# Mutating an antibody Fv against an MbtH-like domain-containing protein

The binder, an antibody Fv, covered a strand, a neighbouring helix and a loop near the C-terminus of its target, an MbtH-like domain-containing protein. All structures and binding outcomes here were computed, not measured.

Target sequence: MNKAGTMTDHPYLVVRNDEEQYSIWPAGRNLPAGWHEAGFSGAKQECLDHIETVWTDMRPLSLRQGG

Starting design: VH: EVQLVESGGGLVQPGGSLRLSCAASGFIFISHNMNWVRQAPGKGLEWVGEIKSEVDSYTTHYAESVKGRFTISRDDSKNSLYLQMNSLKTEDTAVYYCARERFILFLFYYPIKFFDPWGQGTTVTVSS VL: DIVMTQTPLSLSVTPGQPASISCKSSQSLENPAKLNQLNWVLQKPGQSPQRLIYEASNRASGVPDRFSGSGSGTDFTLKISRVEAEDVGVYYCMQLLGPPTFGQGTKLEIK

Folding the sequences together gives this model.
């Protein structure tokens, strides 16, 4: 494990919204309102694999309240 | 570990009924859409139908070949998916698989969809 | 329904040699973000189907890098750079743009 590289090493970010839904997003492009970096970047395949691991409840957060 | 296990297959006469079950474990079942896919002996894969999660009001969709005869349901409290098959025909003879649908978002709006995992299958034989 | 057509329907390959399977759809599987709703699924002898490739070119977790997918729109290809004995089985392409449909399957055998 090493420090994150340059933008050519990490062309995509994993991002998350306030409903705990995940997406990939091109590195270096400004995020729209309501989306935040989720602490992972890399090649497209790596970001997709990461999302598969962390996005385990597909329900939007607001619809999980109450069970 | 994520698993799907089908059961309920068997031998049934034409015109009969059979109910298949799919038990899910190792994931948050309530949050996923689920699908049934079948495979006739020596043939390829054929989608049977889907049931959406609670988020999409448990909406169901069916292949034309089974509409009006098959009903998909689920019980989220039991992590179970069901296929009720009525008015069975010999052409319904197949191995029946359940499959979990997932998606990942690209650029917020664009789903990337796939089925994973698939169950081991349960065999339905419809013959006289 | 979107018709998926695979060629060849069977393929016999010497171990260590490459293999290539074509899948064509009756309409474009591309969305506005240029994503293709095309999956490849492998069914090994006596086993259930398992995910191999999604979105035309992304390998599922645990799939060896000798497998690669390519193509867009209506024309897609699955390649195995060096076929091994464990690769035998039936390969299906599947689209998820509309109600799911599968190609006829391509049976891969070792020569």
């Amino acid at each position: 494990m090493n420090k994150a590289g340059t933008m050519t090493d990490h062309p995509y970010l994993v991002v998350r919204n306030d409903e705990e839904q995940y997406s990939i997003w091109p590195a270096g492009r400004n995020l729209p309102a309501g989306w935040h970096e989720a602490g992972f970047s890399g090649a497209k395949q790596e970001c997709l694999d990461h999302i598969e691991t962390v996005w385990t409840d597909m329900r939007p957060l607001s619809l999980r309240q109450g069970g | 570990e994520v698993q799907l296990v089908e059961s309920g297959g068997g031998l049934v006469q034409p015109g009969g009924s059979l109910r298949l079950s799919c038990a899910a474990s190792g994931f948050i079942f309530i949050s996923h859409n689920m699908n049934w896919v079948r495979q006739a002996p020596g043939k390829g894969l054929e989608w049977v139908g889907e049931i959406k999660s609670e988020v999409d009001s448990y909406t169901t969709h069916y292949a034309e070949s089974v509409k009006g005869r098959f009903t998909i349901s689920r019980d989220d409290s039991k992590n179970s998916l069901y296929l009720q098959m009525n008015s069975l025909k010999t052409e319904d003879t197949a191995v029946y698989y359940c499959a979990r649908e997932r998606f990942i978002l690209f650029l917020f709006y664009y789903p990337i969809k796939f089925f994973d995992p698939w169950g081991q299958g349960t065999t339905v034989t419809v013959s006289s | 329904d979107i018709v998926m057509t695979q060629t060849p329907l069977s393929l016999s390959v010497t171990p260590g040699q490459p293999a290539s399977i074509s899948c064509k759809s009756s309409q474009s599987l591309e969305n506005p973000a240029k994503l293709n709703q095309l999956n490849w699924v492998l069914q090994k002898p006596g086993q259930s189907p398992q995910r191999l490739i999604y979105e035309a070119s992304n390998r599922a977790s645990g799939v060896p890098d000798r497998f690669s997918g390519s193509g867009s729109g209506t024309d897609f290809t699955l390649k195995i750079s060096r076929v091994e004995a464990e690769d035998v089985g039936v390969y299906y392409c599947m689209q998820l743009l509309g109600p799911p449909t599968f190609g006829q399957g391509t049976k891969l055998e070792i020569k």

Binder residues are labelled VH or VL, and all others belong to the target. Numbering is sequential along each chain, not an antibody scheme.

## Step 1

This step put tyrosine in place of VH Phe103, which lay against Trp55 and Met58, and leucine in place of VL Tyr54, a framework residue touching Leu48. Predicted affinity rose over the starting design, and both mutations were kept.

VH Tyr103 retained both partners. VL Leu54 made no lasting contact, while VL Asn58 now met Leu48. Neither mutation could be credited alone.

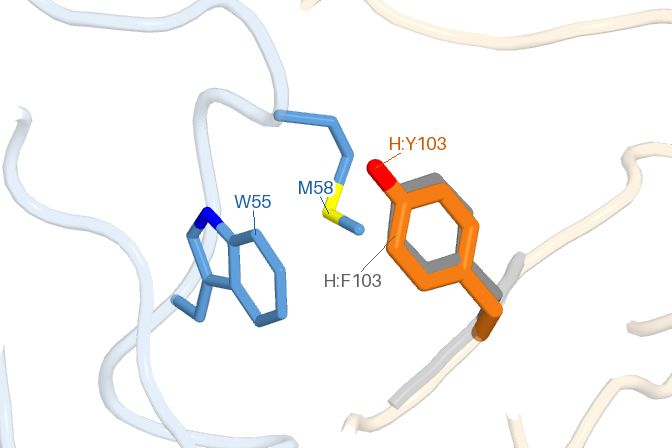
Tyrosine (orange) in place of VH Phe103 (gray), with the target's Trp55 and Met58 (blue). The close-ups each come from a single predicted structure, whose polar contacts are dashed; the description keeps to bonds found in a majority of the models.

## Step 2

Threonine went in place of VH Ile28, which touched Asp57, and tyrosine in place of VH Leu105, which contacted Ser23 and Trp55 and paired backbones with Ile24. The variant was predicted to bind far worse than the best design so far.

It could not be placed reliably on the target, leaving no contacts to explain the loss.

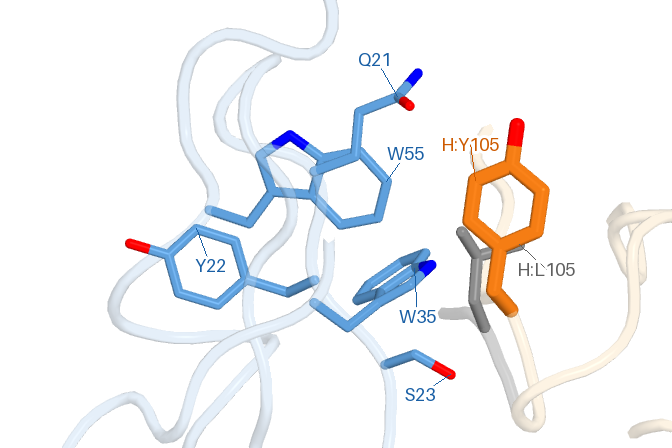
Tyrosine in place of VH Leu105, with Tyr22, Ser23 and Trp55.

## Step 3

Lysine was tried in place of VH Pro111, a CDR-H3 residue without stable target contacts. Binding was expected to improve, and the mutation was carried forward.

Lysine formed no stable contact either. Loop flexibility or charge may have mattered.

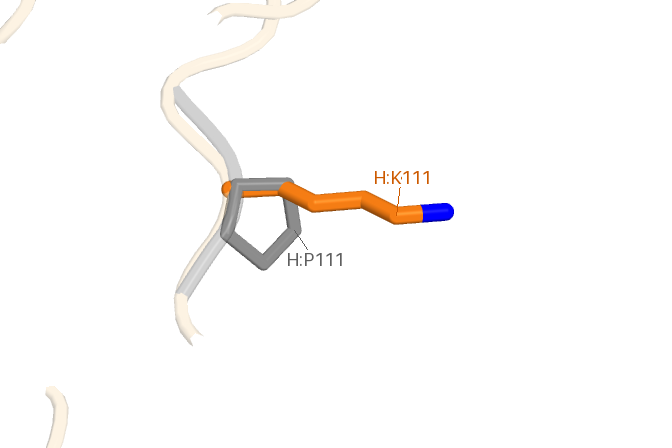
Lysine in place of VH Pro111, with no target residue near enough to show.

## Step 4

Tryptophan in place of VH Leu107 came with isoleucine in place of VL Leu54, which grazed Glu52. VH Leu107 had rested on Trp25 and Pro26, its backbone hydrogen-bonded to Ser23 and Ile24. The computed verdict was weaker binding.

Tryptophan preserved those contacts and isoleucine brushed Leu48, so the cause was unclear.

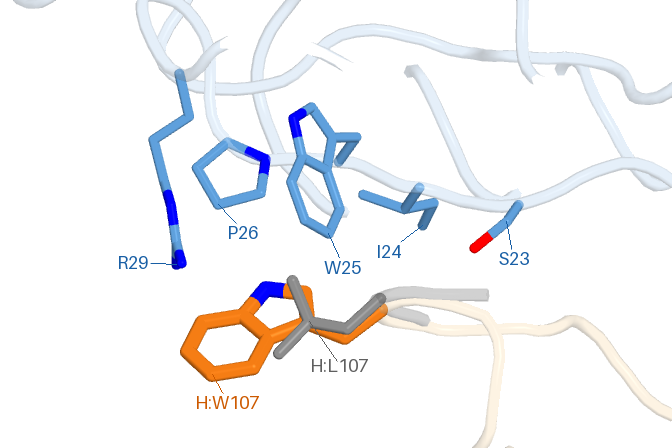
Tryptophan in place of VH Leu107, with Trp25 and Pro26.

## Step 5

Aspartate went in place of VH Val55, which sat in CDR-H2 against Arg59, Pro60 and Leu63. Predicted affinity fell below that of the best design so far.

Aspartate only skimmed these residues. Despite the arginine's charge, this patch probably suited a nonpolar group, since a carboxylate is costly to strip of water.

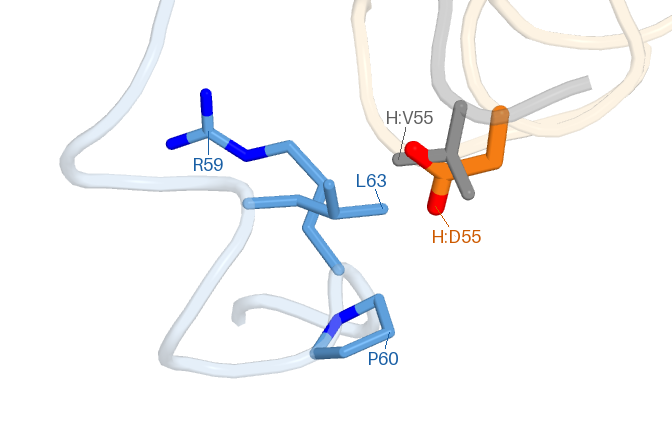
Aspartate in place of VH Val55, with Arg59, Pro60 and Leu63.

## Step 6

This step put alanine in place of VH Val55, on the Pro60 patch, and isoleucine in place of VH Leu107, on Trp25 and Pro26. The modelled binder held the target far less well.

Isoleucine kept leucine's contacts, but alanine lost its patch and VH Ser31 left Asp57. Alanine was probably too short, although its effect was not isolated.

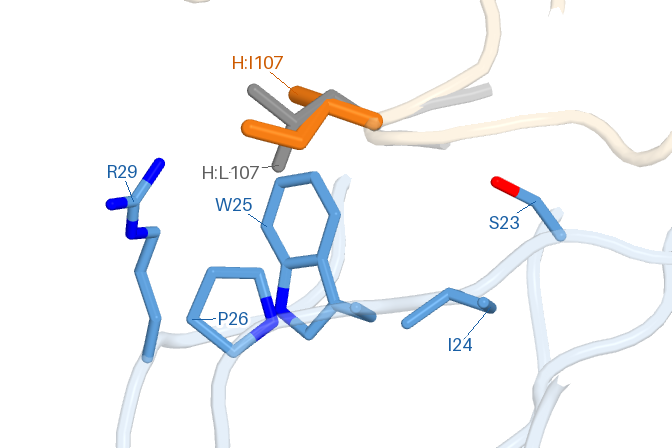
Isoleucine in place of VH Leu107, with Trp25 and Pro26.

## Step 7

Isoleucine went in place of VH Tyr103, which lay on Trp55 and Met58, and glutamine in place of VL Leu54, which grazed Glu52. Binding was expected to stay about the same, and neither was adopted.

Isoleucine met tyrosine's partners only lightly, glutamine brushed Leu48, and VH Ile104 left Ile24. An aromatic ring at VH 103 seemed dispensable, unless the glutamine compensated.

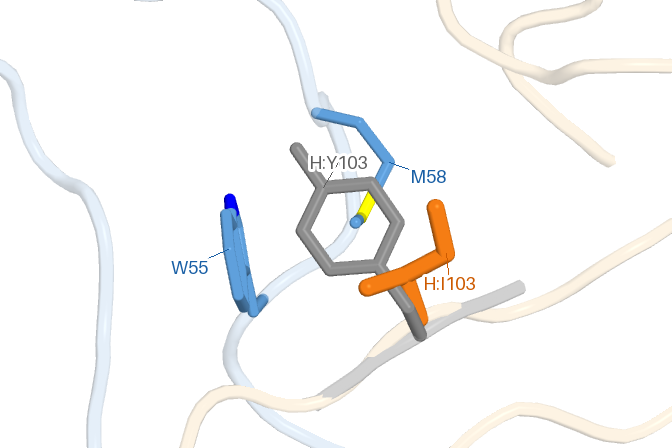
Isoleucine in place of VH Tyr103, with Trp55 and Met58.

## Step 8

Threonine alone was tried in place of VH Tyr103, the ring against Trp55 and Met58. The computed verdict was poorer binding.

Threonine scarcely reached either, and VH Arg102 lost its hydrogen bond to the Glu52 backbone. Given the isoleucine result, threonine may have been too small or polar for these hydrophobic neighbours.

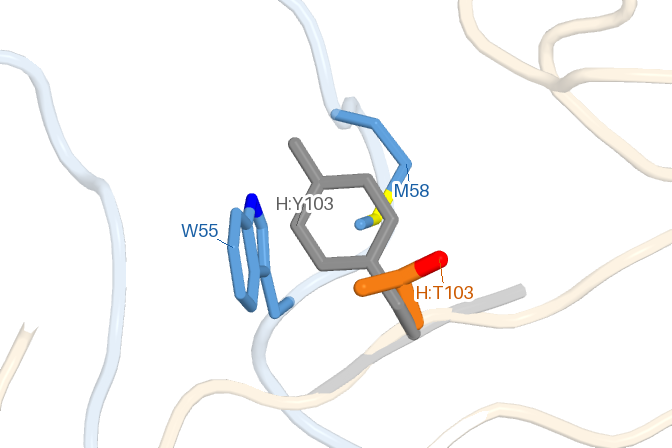
Threonine in place of VH Tyr103, with Trp55 and Met58.

## Step 9

Histidine went in place of VH Phe106, which nestled against Tyr12, Ile24 and Lys44. Predicted affinity dropped sharply.

Histidine made only glancing contact with Ser23, Ile24 and Lys44. VH Ile104 came off Ile24 and Ile51, and VH Arg102 lost its Glu52 hydrogen bond. The smaller, more polar ring probably filled the site poorly and unsettled neighbouring CDR-H3 residues.

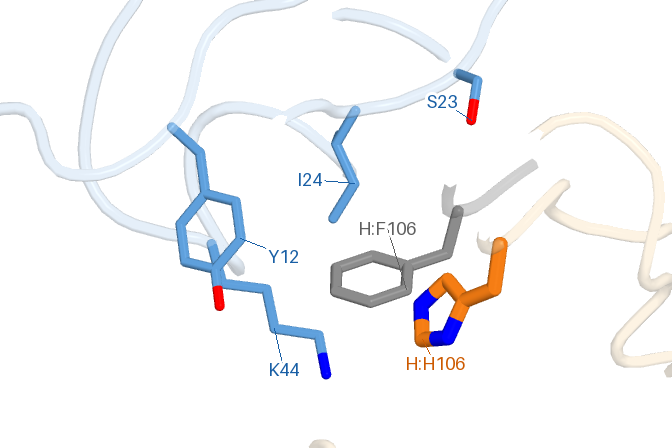
Histidine in place of VH Phe106, with Tyr12, Ile24 and Lys44.

## Step 10

This step put aspartate in place of VL Leu35 and tyrosine in place of VL Leu54. The leucines had lightly touched Lys44 and Glu52, respectively. The variant was predicted to bind worse than the best design so far.

Aspartate found no lasting partner, tyrosine returned to Leu48, and VH Ile104 left Ile24. As in step 1, the design with VL Leu54 fared better, but neither comparison isolated it.

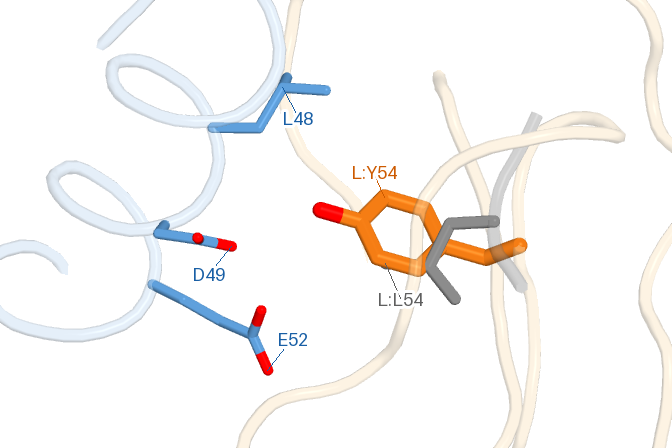
Tyrosine in place of VL Leu54, with Leu48, Asp49 and Glu52.

## Step 11

Phenylalanine went in place of VH Ile104, which touched Ile24, Leu48 and Ile51, and isoleucine in place of VH Phe106, which touched Tyr12, Ile24 and Lys44. Binding was expected to suffer.

VH Phe104 traded Ile24 for Glu52, and VH Ile106 kept only Ile24. Hydrogen bonds to Ser23, Glu52 and Met58 were lost elsewhere. The swap preserved composition, suggesting that shape mattered beyond hydrophobicity.

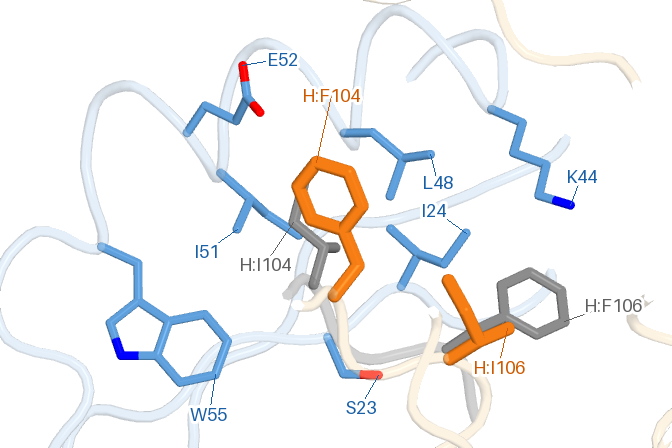
Phenylalanine in place of VH Ile104 and isoleucine in place of VH Phe106, with Ile24, Leu48 and Ile51.

## Step 12

Tyrosine went in place of both VH Arg102, which hydrogen-bonded to the Glu52 and Trp55 backbones, and VL Arg59, whose backbone bonded to Gln45. The computed verdict was much weaker binding.

VH Tyr102 leaned on Glu52 and Met58 but bonded only to Trp55. VL Tyr59 touched Gln45 without the hydrogen bond. Losing these bonds, or positive charge near acidic target residues, may have been responsible.

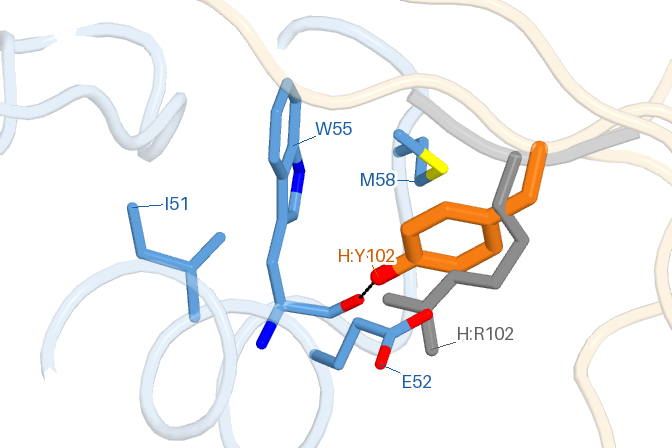
Tyrosine in place of VH Arg102, with Glu52, Trp55 and Met58.

## Step 13

Tyrosine was tried in place of both VH Ile104, against Ile24, Leu48 and Ile51, and VH Leu107, against Trp25 and Pro26. Predicted affinity hardly moved, and neither was kept.

VH Tyr107 preserved leucine's contacts, while VH Tyr104 touched Leu48 and hydrogen-bonded to Glu52. VH Phe106 exchanged Tyr12 for Leu48, and bonds to the Glu52 and Met58 backbones disappeared. Gains and losses possibly cancelled.

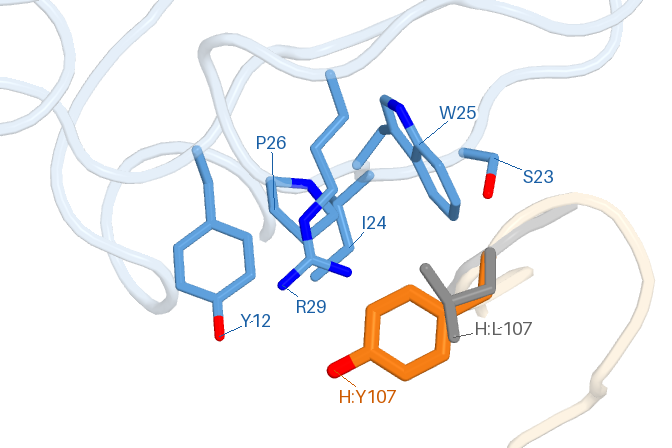
Tyrosine in place of VH Leu107, with Trp25 and Pro26.

## Step 14

This step put threonine in place of VH Ile28, on Asp57, and tyrosine in place of VH Phe106, on Tyr12, Ile24 and Lys44. The modelled binder held less tightly than the best design so far.

Both retained their partners, so contacts did not explain the decline. Burying a hydroxyl at VH 106 was one possible cost.

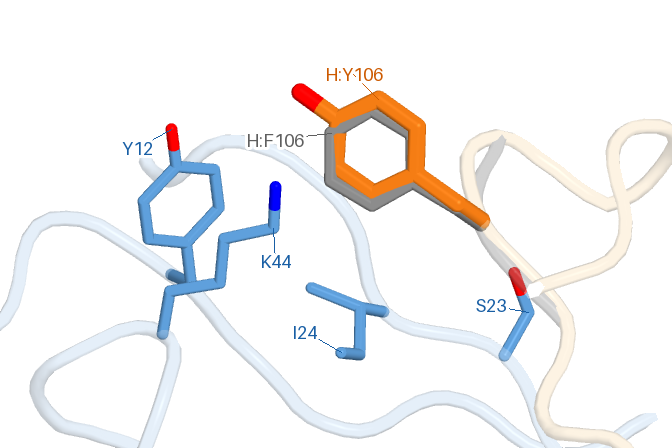
Tyrosine in place of VH Phe106, with Tyr12, Ile24 and Lys44.

## Step 15

Glycine went in place of VH Ser31, which lay along Asp57 to Arg59 and bonded to the Met58 backbone, and histidine in place of VL Ser61, which grazed Asp49. Binding was expected to be largely unaffected, and neither was retained.

Glycine skimmed Met58 and Arg59, histidine brushed Asp49 and Glu52, and VH Val55 left its patch. Why these losses were tolerated was unclear.

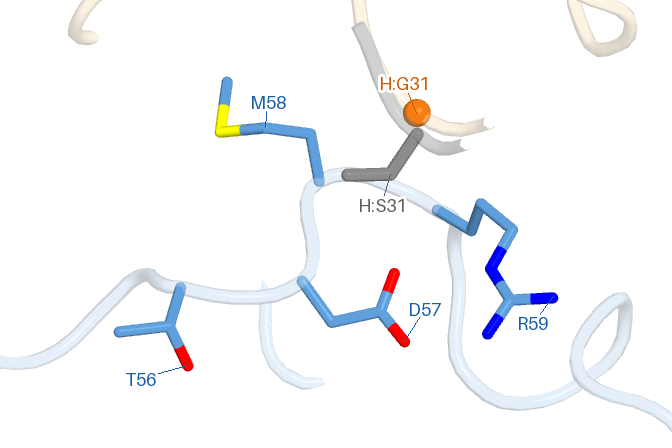
Glycine in place of VH Ser31, with Asp57, Met58 and Arg59.

## Step 16

Alanine was tried in place of VH Leu107, which covered Trp25 and Pro26. The computed verdict was reduced binding.

The backbone hydrogen bonds and Trp25 contact survived, but Pro26 was out of reach. Leucine's larger nonpolar surface therefore probably added to the backbone pairing.

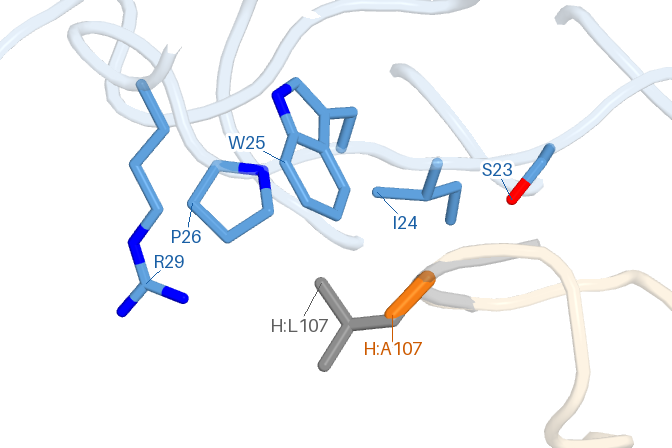
Alanine in place of VH Leu107, with Trp25 and Pro26.

## Step 17

Tryptophan went in place of VH Phe108, which rested on Trp25, Pro32 and Trp35, and tyrosine in place of VL Leu35, which grazed Lys44. Predicted affinity fell steeply.

Tryptophan kept those partners, tyrosine had no stable contact, and VL Asn58 gained Lys44. However, VH Ile104 left Ile24 and Ile51, and VH Arg102 lost its Glu52 bond. Added bulk at either position may have displaced CDR-H3.

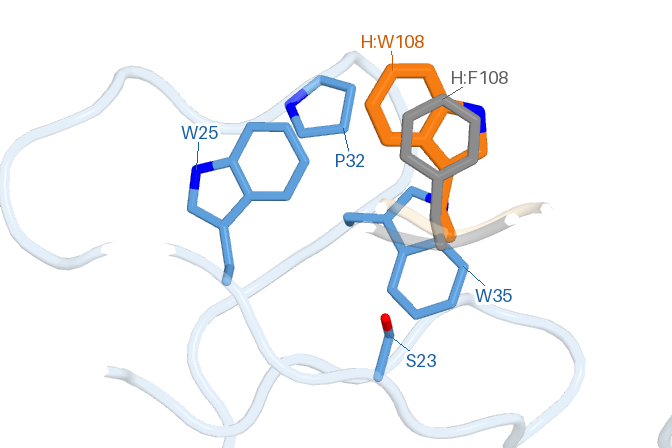
Tryptophan in place of VH Phe108, with Trp25, Pro32 and Trp35.

## Step 18

This step put glycine in place of VH Phe108, on Trp25, Pro32 and Trp35, and phenylalanine in place of VL Asn58, on Leu48. The variant was predicted to bind better than the best design so far, and both mutations were kept.

Glycine retained only the backbone bond to Ser23, while VL Phe58 spread across Lys44, Gln45 and Leu48. The backbones of VH Leu105 and VH Phe106 gained bonds to Tyr22 and Ser23, respectively. VL Leu54 settled on Leu48, though VL Glu55 lost its salt bridge to Lys44. Closer strand pairing, broader helix coverage or both may have helped.

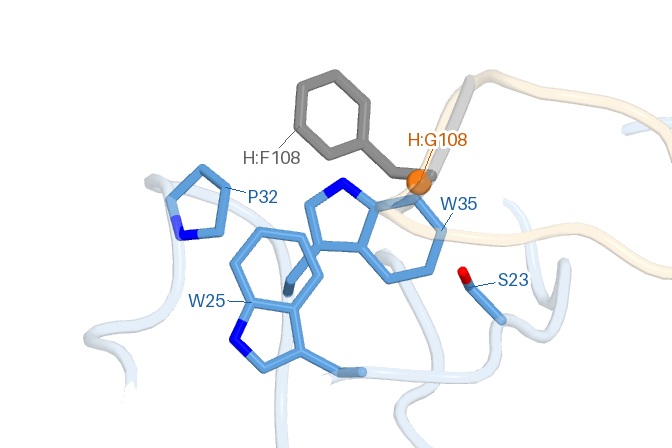
Glycine in place of VH Phe108, with Ser23, Trp25, Pro32 and Trp35.

## What the predictions favored

The best design came from step 18 and carried VH Tyr103, VH Gly108, VH Lys111, VL Leu54 and VL Phe58. It was predicted to bind far better than the start, with a confidently modelled interface.

Final design: VH: EVQLVESGGGLVQPGGSLRLSCAASGFIFISHNMNWVRQAPGKGLEWVGEIKSEVDSYTTHYAESVKGRFTISRDDSKNSLYLQMNSLKTEDTAVYYCARERYILFLGYYKIKFFDPWGQGTTVTVSS VL: DIVMTQTPLSLSVTPGQPASISCKSSQSLENPAKLNQLNWVLQKPGQSPQRLILEASFRASGVPDRFSGSGSGTDFTLKISRVEAEDVGVYYCMQLLGPPTFGQGTKLEIK

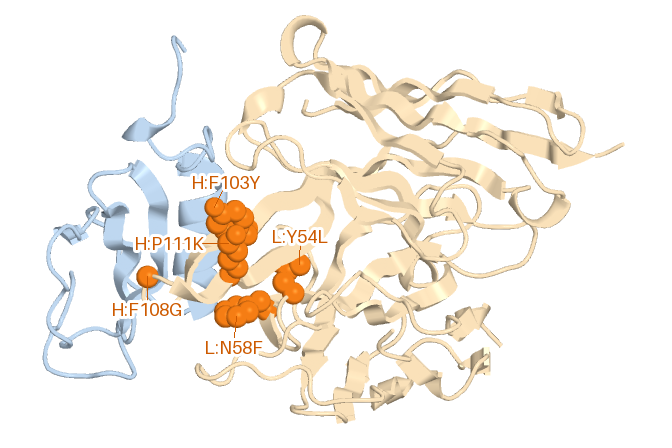
The final complex, with the target pale blue, the binder pale orange and mutated side chains as orange spheres.

The predictions favored a CDR-H3 whose backbone paired with the target strand from Tyr22 to Ile24, surrounded by nonpolar side chains: isoleucine at VH 104, leucine at VH 105, phenylalanine at VH 106 and more than a methyl at VH 107. They also favored a sizeable hydrophobic group at VH 103 and valine at VH 55. On evidence from paired mutations only, they preferred arginine at VH 102 for backbone hydrogen bonds, and glycine at VH 108 combined with phenylalanine at VL 58 over the helix.

They argued against histidine at VH 106, aspartate at VH 55, threonine at VH 103 and alanine at VH 107, and, less certainly, against extra bulk at VH 105 or VH 108.